Researcher: The target is an ATP-binding cassette domain-containing protein from Bacteroidales, possibly just one domain of it: MVSIKDLSYFYQSREGITQAIEGLTCSVADGEVLGLVGASGSGKSTLLHILSGILQDYKGEVLINGESPNPKHHSIALVPQHFGLLPWKSVRENILLPQAFGKACPRASKLPEIVAQLEVGHLLKRYPSQLSGGQKQRVALARAFVQSPDLLLMDEPFSALDIETAEKGRASFRSFQKELGVTTILVSHNPQEIETLTDRVQRMP

The starting binder is a nanobody, numbered sequentially along its chain: QVQLQESGGGLVQAGGSLRLSCAASGSDVSLNIMTWYRQAPGKQREWVATMPPKGKLPYASSVEGRFTLSRDNAKNTVYLQMNSLKPEDTAVYYCNLIRGLFFYWGQGTQVTVSS

This is the structural model for those sequences.
Amino acid sequence: MVSIKDLSYFYQSREGITQAIEGLTCSVADGEVLGLVGASGSGKSTLLHILSGILQDYKGEVLINGESPNPKHHSIALVPQHFGLLPWKSVRENILLPQAFGKACPRASKLPEIVAQLEVGHLLKRYPSQLSGGQKQRVALARAFVQSPDLLLMDEPFSALDIETAEKGRASFRSFQKELGVTTILVSHNPQEIETLTDRVQRMP
Amino acid sequence: QVQLQESGGGLVQAGGSLRLSCAASGSDVSLNIMTWYRQAPGKQREWVATMPPKGKLPYASSVEGRFTLSRDNAKNTVYLQMNSLKPEDTAVYYCNLIRGLFFYWGQGTQVTVSS
Repeated sequence: MVSIKDLSYFYQSREGITQAIEGLTCSVADGEVLGLVGASGSGKSTLLHILSGILQDYKGEVLINGESPNPKHHSIALVPQHFGLLPWKSVRENILLPQAFGKACPRASKLPEIVAQLEVGHLLKRYPSQLSGGQKQRVALARAFVQSPDLLLMDEPFSALDIETAEKGRASFRSFQKELGVTTILVSHNPQEIETLTDRVQRMP
Repeated sequence: QVQLQESGGGLVQAGGSLRLSCAASGSDVSLNIMTWYRQAPGKQREWVATMPPKGKLPYASSVEGRFTLSRDNAKNTVYLQMNSLKPEDTAVYYCNLIRGLFFYWGQGTQVTVSS
């Protein structure tokens, strides 16, 4: 369960103080997919940084399973807009990257099934430069799903894909999310993704 | 807030050299993966070279032997020394910092190599 109460965040720059989040209150139930919408610059990325434990100097309360975001205690998976693959690492190494950082991957034993379902099993020895955008996206999904995370953060995960490839990625996400019951926050500007993939919608203030 | 500022780009004749700088604030270059990418007009952004916190410094095959990464921890800055420049090295060069799989980008610096 994710609980956010009266969250505010300010960036300090040479040009002064910018309020990125203005008193956000919301919650995400276990296994719920929350859609997060708002204009560019409305604090969506800032919220993902707070939930991942990267930004800590906020006002208000943020709890993941009753504790403030803590990368040592919480398993937080991210599917970023541009996939977040390390270009000098193989596909296999990218999928298992959380293990290299000491995080548990309880579904690593199911890697053959995961990559087969995502149609990237034949690519395990290849490198990101040898992949299409759709293949990179499915590798990023595989990386999230080997972890069985406490919270899955998805930042515009299908926006760089053509229509058919995006639909395939969405179908794969639906299937895995239902199977694992993973608590998810999905950032998307696509109304169809919000309608079909999410249980509720939160607009950034 | 992580901020990256590239500098050192410009116009140079083929065979010449440039040193690009990426000054970071809001995060330590020595504790994060620092990467250079480039984007030529009409092409996709391509990987050039990476400085992980420790270990080997991987380079794209197209630049290996000509480009060298280095780091100055006191200035929180990463450098890309580019030697034996070719017209095909012409691009906007972007510095990138990777922290927790979040990618942070600078605004880029233009490198133009004339024949």

Modeller: All structures and outcomes here are computed, not measured by experiment.

Researcher: Is predicted binding better after Ile33 to Val in the binder's CDR1, or not?

Modeller: Not. It's worse. Ile33 rests against Trp88, in a target loop. Valine is one carbon shorter and may reach that ring less well, but the mutant has no reliable pose to confirm it. The starting design stays as the template, our best so far.

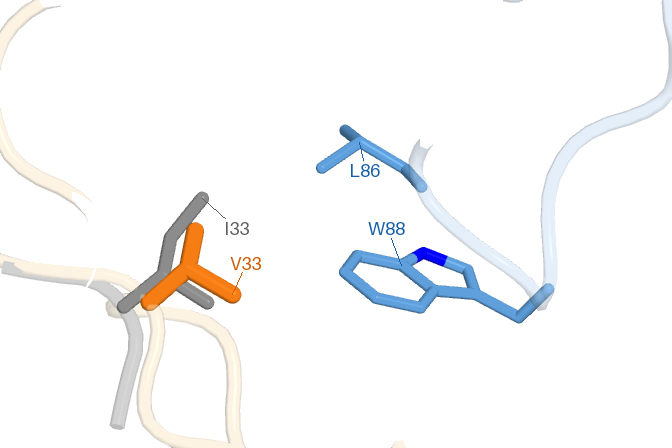
Ile33 to Val near target Leu86 and Trp88, with the old side chain gray, the new one orange and target residues blue. These views use one predicted model apiece and draw its polar contacts as dashes; the description keeps to bonds found in a majority of the models.

Researcher: Would Pro58 to Leu, Phe103 to Leu and Tyr104 to Ser together change predicted binding?

Modeller: Yes, it becomes much weaker. In the template, Pro58 of CDR2 touches the target's Trp88. In CDR3, Phe103 lies on target Gly84, while Tyr104 both packs against and hydrogen-bonds to target His49. Three contact residues change at once and the resulting pose is uncertain, so I can't divide the blame.

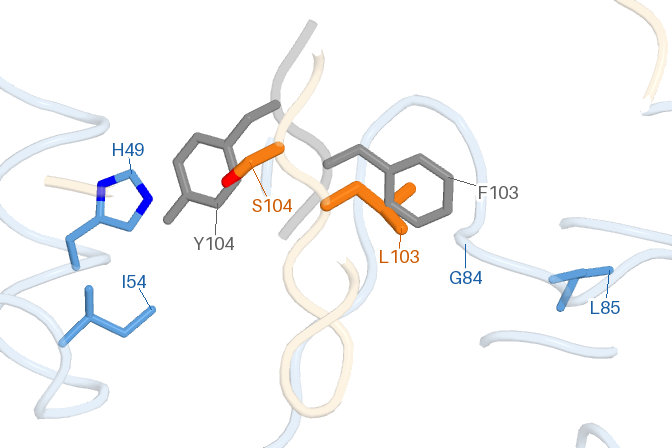
Phe103 to Leu and Tyr104 to Ser, with target His49, Ile54, Gly84 and Leu85.

Researcher: With Ile33 to Val, Arg99 to Asn and Phe103 to Tyr, is the binder predicted to become less sticky toward the target?

Modeller: Yes, less sticky. Arg99, in CDR3, normally leans on the target's Ile54. Asparagine is shorter, and tyrosine adds a hydroxyl to the ring that meets Gly84. No dependable pose emerges, and since Val33 is already unfavorable alone, this says little about the other two edits.

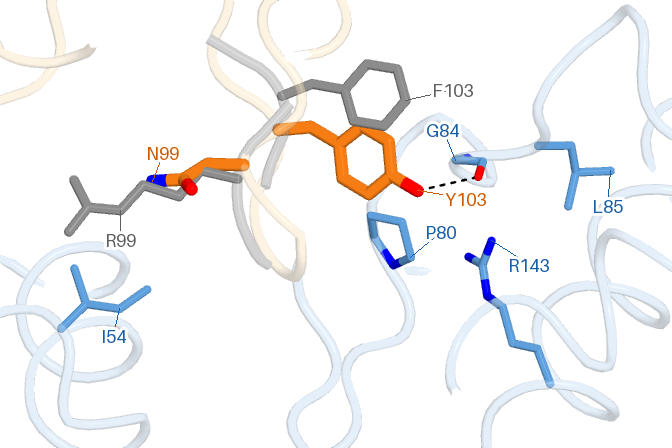
Phe103 to Tyr and Arg99 to Asn, with target Ile54, Gly84, Leu85 and Arg143.

Researcher: Up, down, or flat: predicted binding after Arg99 to Glu?

Modeller: Down. The edit reverses the charge, but arginine's contact is packing against Ile54, with no salt bridge. Glutamate may offer that hydrophobic neighbor too little nonpolar surface, though without a trustworthy pose that remains an inference.

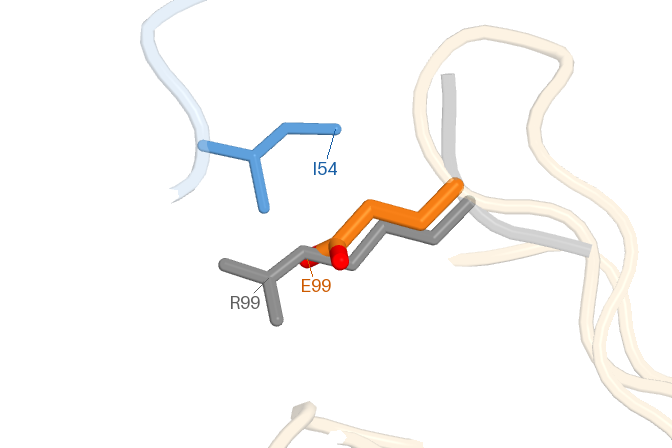
Arg99 to Glu beside target Ile54.

Researcher: Any predicted binding penalty from Thr50 to Leu, in CDR2?

Modeller: Yes, a large one. Thr50 sits against the target's Trp88, as do the binder's Ile33, Trp47 and Pro58. Leucine's hydrophobicity should suit an indole ring, so I suspect its extra length is the trouble in this crowded spot. The mutant can't be placed on the target with confidence.

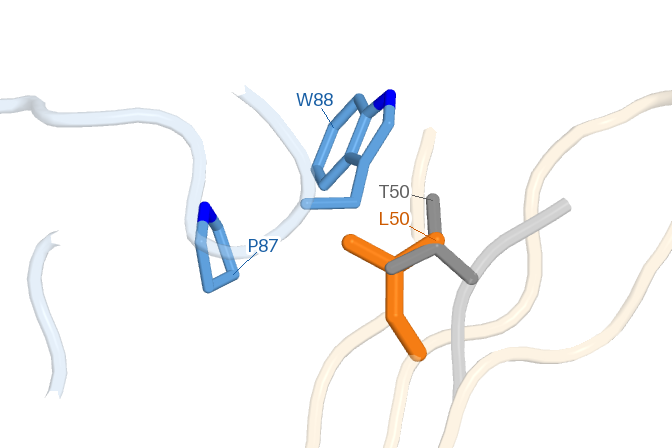
Thr50 to Leu, with target Pro87 and Trp88.

Researcher: Would Phe103 to Leu, by itself, hurt the binder's modelled grip?

Modeller: Yes, it would weaken it. The target's Gly84 has no side chain, so a flat ring can lie close against the backbone there. Leucine keeps the hydrophobicity and loses the flat face. That may be the cost, although its own contacts are unresolved.

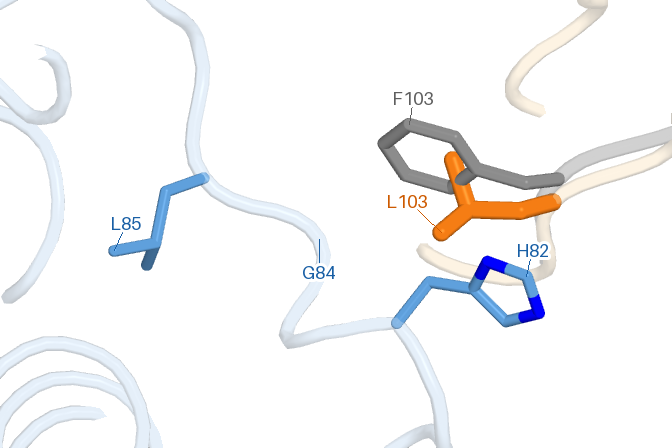
Phe103 to Leu, with target His82, Gly84 and Leu85.

Researcher: Is predicted binding better after Tyr104 to Leu?

Modeller: No, it's far worse. Tyrosine gives His49, on a target helix, both a ring to pack against and a hydrogen bond. Leucine has neither a ring nor a polar group on its side chain, which plausibly explains the drop, but there is no firm pose to inspect.

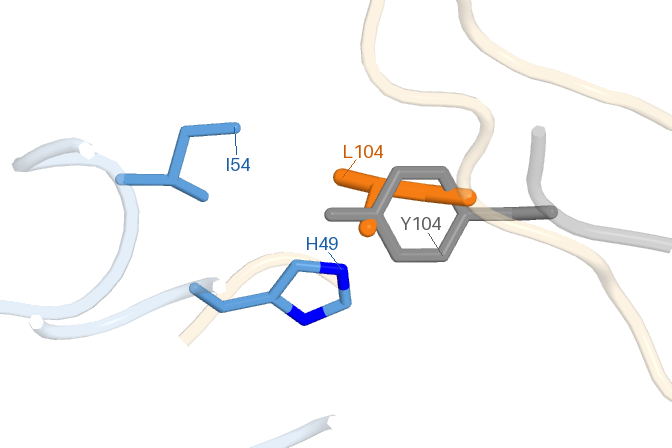
Tyr104 to Leu near target His49 and Ile54.

Researcher: Would Tyr104 to Thr leave the binder binding any differently from the template?

Modeller: Yes, more weakly in the prediction. Threonine keeps a hydroxyl, but holds it much nearer the backbone, probably too far from the target's His49. With the pose in doubt, I can't say why it suffers less than leucine.

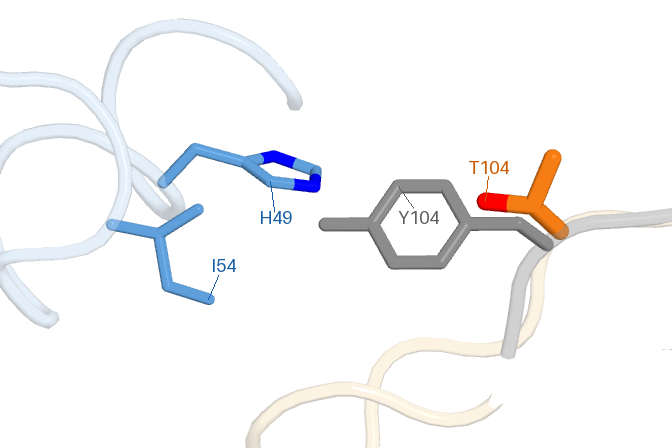
Tyr104 to Thr near target His49 and Ile54.

Researcher: Does Phe103 to Ile make the modelled binder less sticky?

Modeller: Yes, much less. Like leucine, isoleucine lacks a flat face for the target's Gly84. It also branches right next to the backbone, which might disturb CDR3 and account for the larger loss. That is tentative, because no convincing binding mode is found.

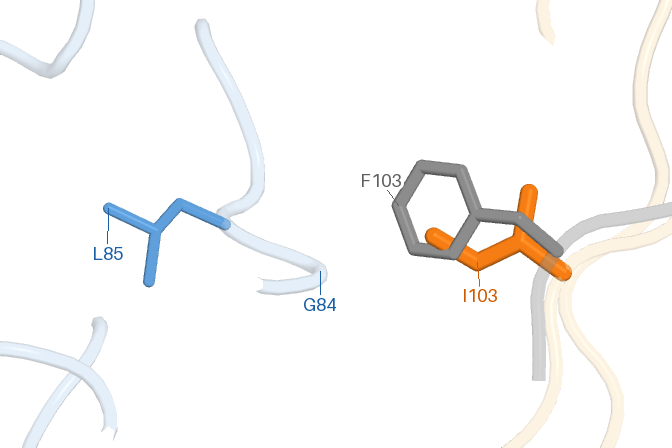
Phe103 to Ile, with target Gly84 and Leu85.

Researcher: Up, down, or flat: predicted binding after Ile33 to Val, Arg99 to Val and Tyr104 to His?

Modeller: Down. These edits shorten the side chains that meet the target's Trp88, Ile54 and His49, respectively. Histidine is still aromatic and can hydrogen-bond, but it lacks tyrosine's reach. The pose is unreliable and Val33 could explain the loss alone, so the other edits remain unjudged. The template is still the starting design.

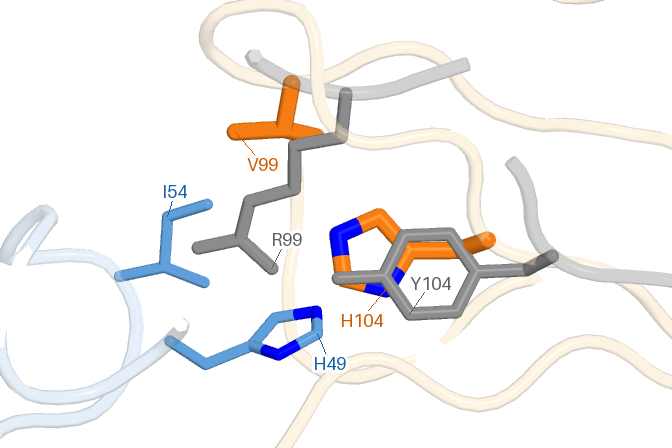
Tyr104 to His and Arg99 to Val, with target His49 and Ile54.

Researcher: Any predicted binding penalty from Gly100 to Gln, in CDR3?

Modeller: None; it's a large bonus. Glycine only grazes the target's Leu78. Glutamine packs against target Ile54 and hydrogen-bonds to the backbone of Ser52. It seems to fill unused space, with a nonpolar stem suited to the isoleucine and an amide suited to the backbone. Elsewhere, the binder's Ile33 gains a contact with the target's Phe101. This mutant becomes the template.

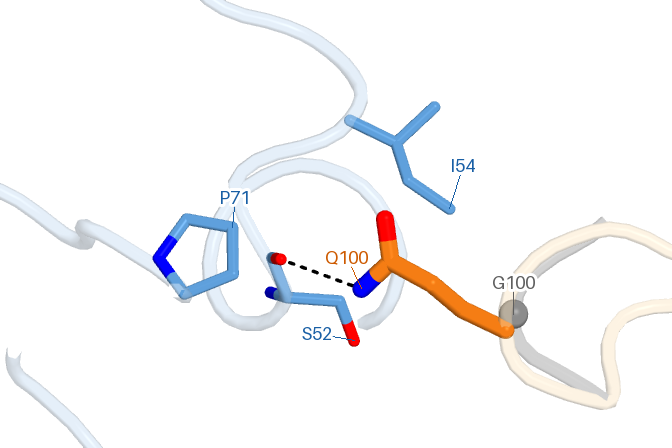
Gly100 to Gln, with target Ser52, Ile54 and Pro71.

Researcher: Would Thr50 to Val hurt the modelled grip?

Modeller: No, it would improve it greatly. Both residues pack against the target's Trp88, and the binder's Thr35 now joins them. Valine has nearly threonine's shape, with a methyl in place of the hydroxyl. Given leucine's result on the earlier template, I infer that this spot favors a nonpolar group without added length. Val50 joins Gln100 in the template.

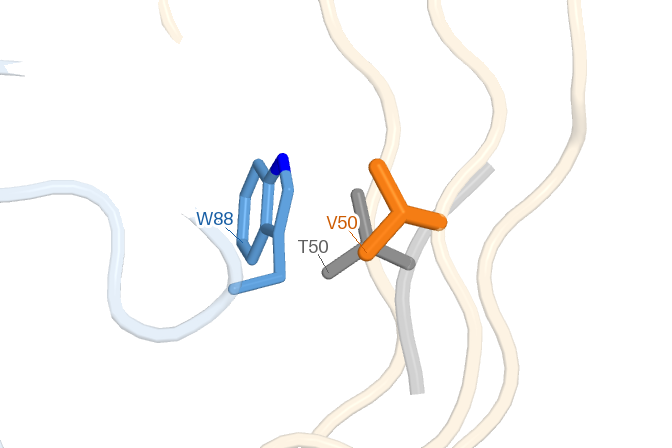
Thr50 to Val against target Trp88.

Researcher: Is predicted binding better after Met34 to Ile, Thr35 to Ala and Arg99 to Leu, or not?

Modeller: Better, yes. In CDR1, position 34 has no consistent target contact before or after, while Ala35 keeps threonine's contact with Trp88. Leu99 keeps arginine's contact with Ile54, now without a charge. The binder's framework Tyr37 also gains target Pro87, and its CDR3 Ile98 gains Trp88. Less polar side chains may suit these hydrophobic surfaces, but no single edit can take the credit. All three enter the template.

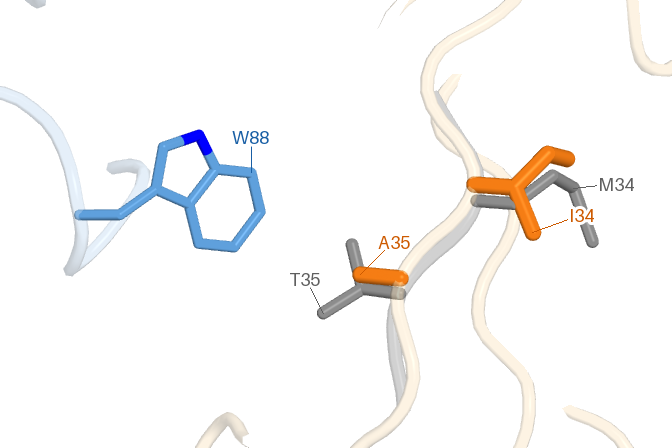
Thr35 to Ala and Met34 to Ile, with target Trp88.

Researcher: Would Ala35 to Leu leave the binder binding any differently from that template?

Modeller: Yes, more weakly, by prediction. Leucine touches the target's Pro87 as well as Trp88, but other contacts disappear. The binder's Ile98 leaves Trp88, its Phe102 leaves Ser52, and its Gln1 loses a hydrogen bond to the backbone of target Gln12. The added bulk probably shifts how the binder sits, so a local gain costs contacts across the interface. Ala35 stays.

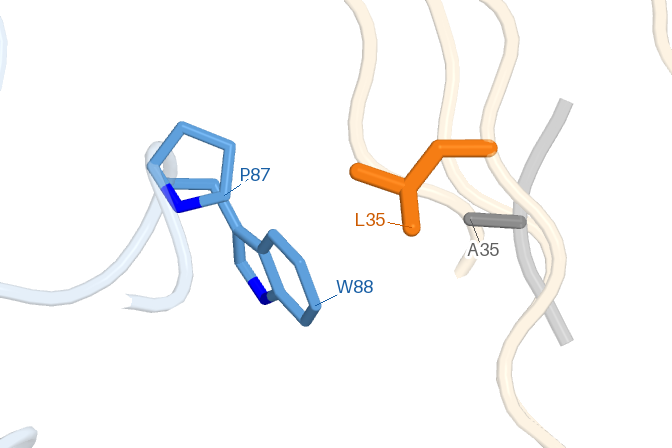
Ala35 to Leu, with target Pro87 and Trp88.

Researcher: With Tyr104 to Ser alone, is the binder expected to become less sticky?

Modeller: Yes, far less. Serine makes no lasting target contact, so both the packing and the hydrogen bond with His49 are gone. The bond from the binder's Gln1 to the target's Gln12 backbone goes too. As with threonine, a hydroxyl on a short side chain appears to be no substitute for tyrosine.

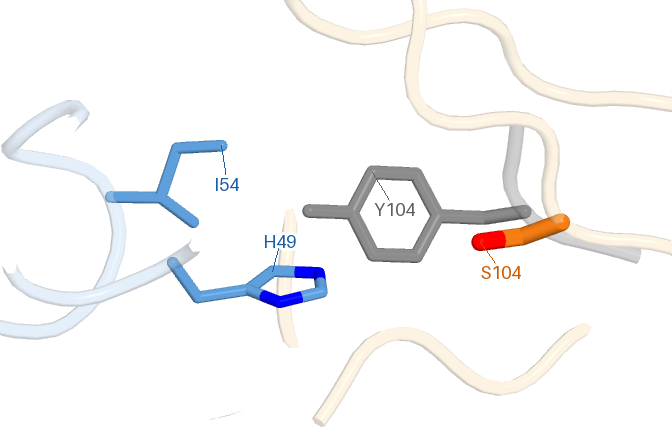
Tyr104 to Ser near target His49 and Ile54.

Researcher: Up, down, or flat: predicted binding after Tyr104 to Val?

Modeller: Down, a long way. Valine also fails to hold any contact with the target, giving up both interactions with His49. No other contacts are lost, which points to the tyrosine's own contribution. Small replacements fare poorly here whether polar or nonpolar.

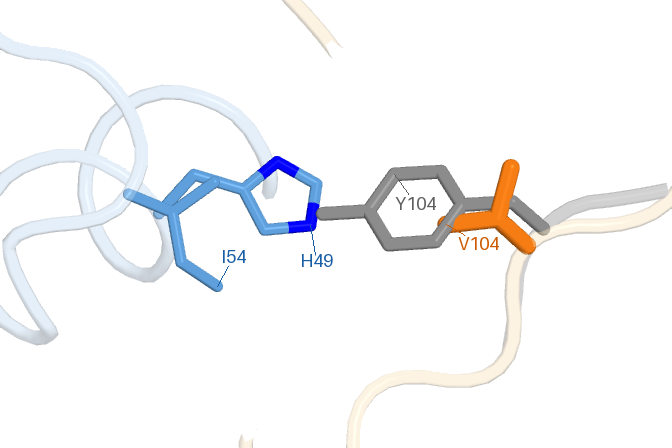
Tyr104 to Val near target His49 and Ile54.

Researcher: Any predicted binding penalty from Leu101 to Arg, Phe102 to Tyr and Tyr104 to Trp, all in CDR3?

Modeller: Yes, a heavy one. The binder's Leu101 packs against the target's Phe101 and Arg143. Arginine there loses the phenylalanine contact and brings a positive charge close to Arg143. The binder's Phe102 touches target Leu48, His49, Ser52, Ile54 and Leu78, whereas tyrosine loses Leu48 and Ser52. Trp104 packs against His49 and Ile54 but makes no hydrogen bond.

Elsewhere, the binder's Ile98 gains target Leu86 and its Tyr37 loses Pro87. Charge repulsion, a poorly accommodated hydroxyl and the missing bond could each contribute, and this mutant can't separate them. None of these edits is kept.

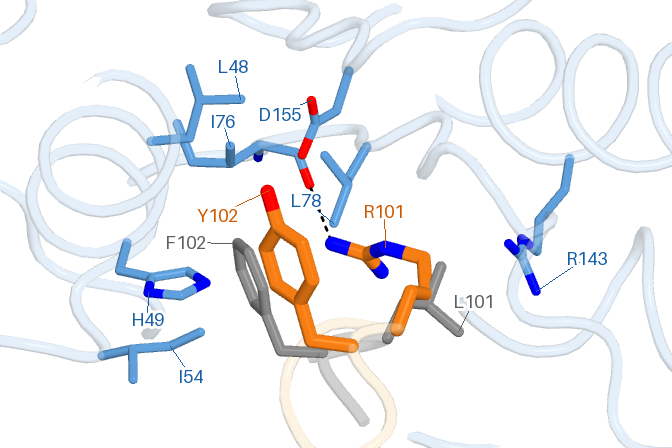
Phe102 to Tyr and Leu101 to Arg, with target Leu48, His49, Ile54, Leu78 and Arg143.

Researcher: Which design comes out best overall?

Modeller: The one carrying Met34 to Ile, Thr35 to Ala, Thr50 to Val, Arg99 to Leu and Gly100 to Gln. It is predicted to bind far better than the start, with a confidently modelled interface. Its sequence is: QVQLQESGGGLVQAGGSLRLSCAASGSDVSLNIIAWYRQAPGKQREWVAVMPPKGKLPYASSVEGRFTLSRDNAKNTVYLQMNSLKPEDTAVYYCNLILQLFFYWGQGTQVTVSS

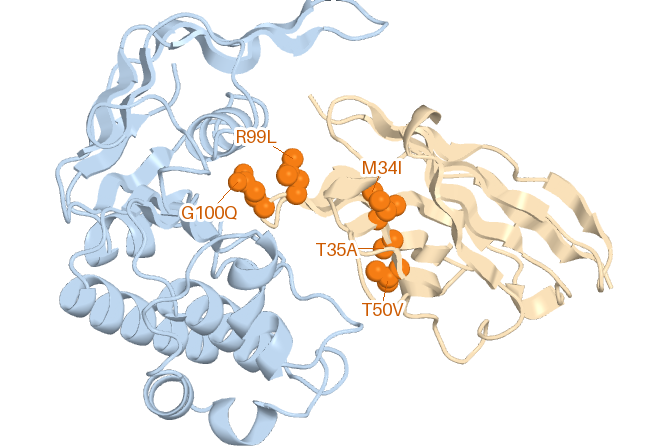
The whole final complex, with the target pale blue, the binder pale orange and the side chains that differ from the start as orange spheres.

Researcher: What does this target want from a binder?

Modeller: The predictions favor a close, largely nonpolar fit around the target's Trp88. The binder's Ile33, Ala35, Tyr37, Trp47, Val50, Pro58 and Ile98 all meet that residue, with Tyr37 and Trp47 also covering Pro87. Size matters: valine suits position 50 and alanine fits at 35, while leucine at either is unfavorable, as is shortening Ile33.

In CDR3, they favor glutamine over glycine at 100, packed with Leu99 against the target's Ile54. Its hydrogen bond to Ser52 is not evident in the final model, so the packing is the more consistent feature. The binder's Leu101 covers target Phe101 and Arg143, and its Phe102 spans the patch from Leu48 to Leu78, though neither is tested singly. Position 103 appears to need a flat ring over Gly84, and position 104 does best with tyrosine, which both packs against His49 and hydrogen-bonds to it. At the edge, the binder's Gln1 meets target Tyr11 and Gln12.

The predictions argue against extra bulk at 35 and 50, glutamate at 99, aliphatic replacements for Phe103 and loss of Tyr104. Less certainly, they also discourage a positive charge beside the target's Arg143.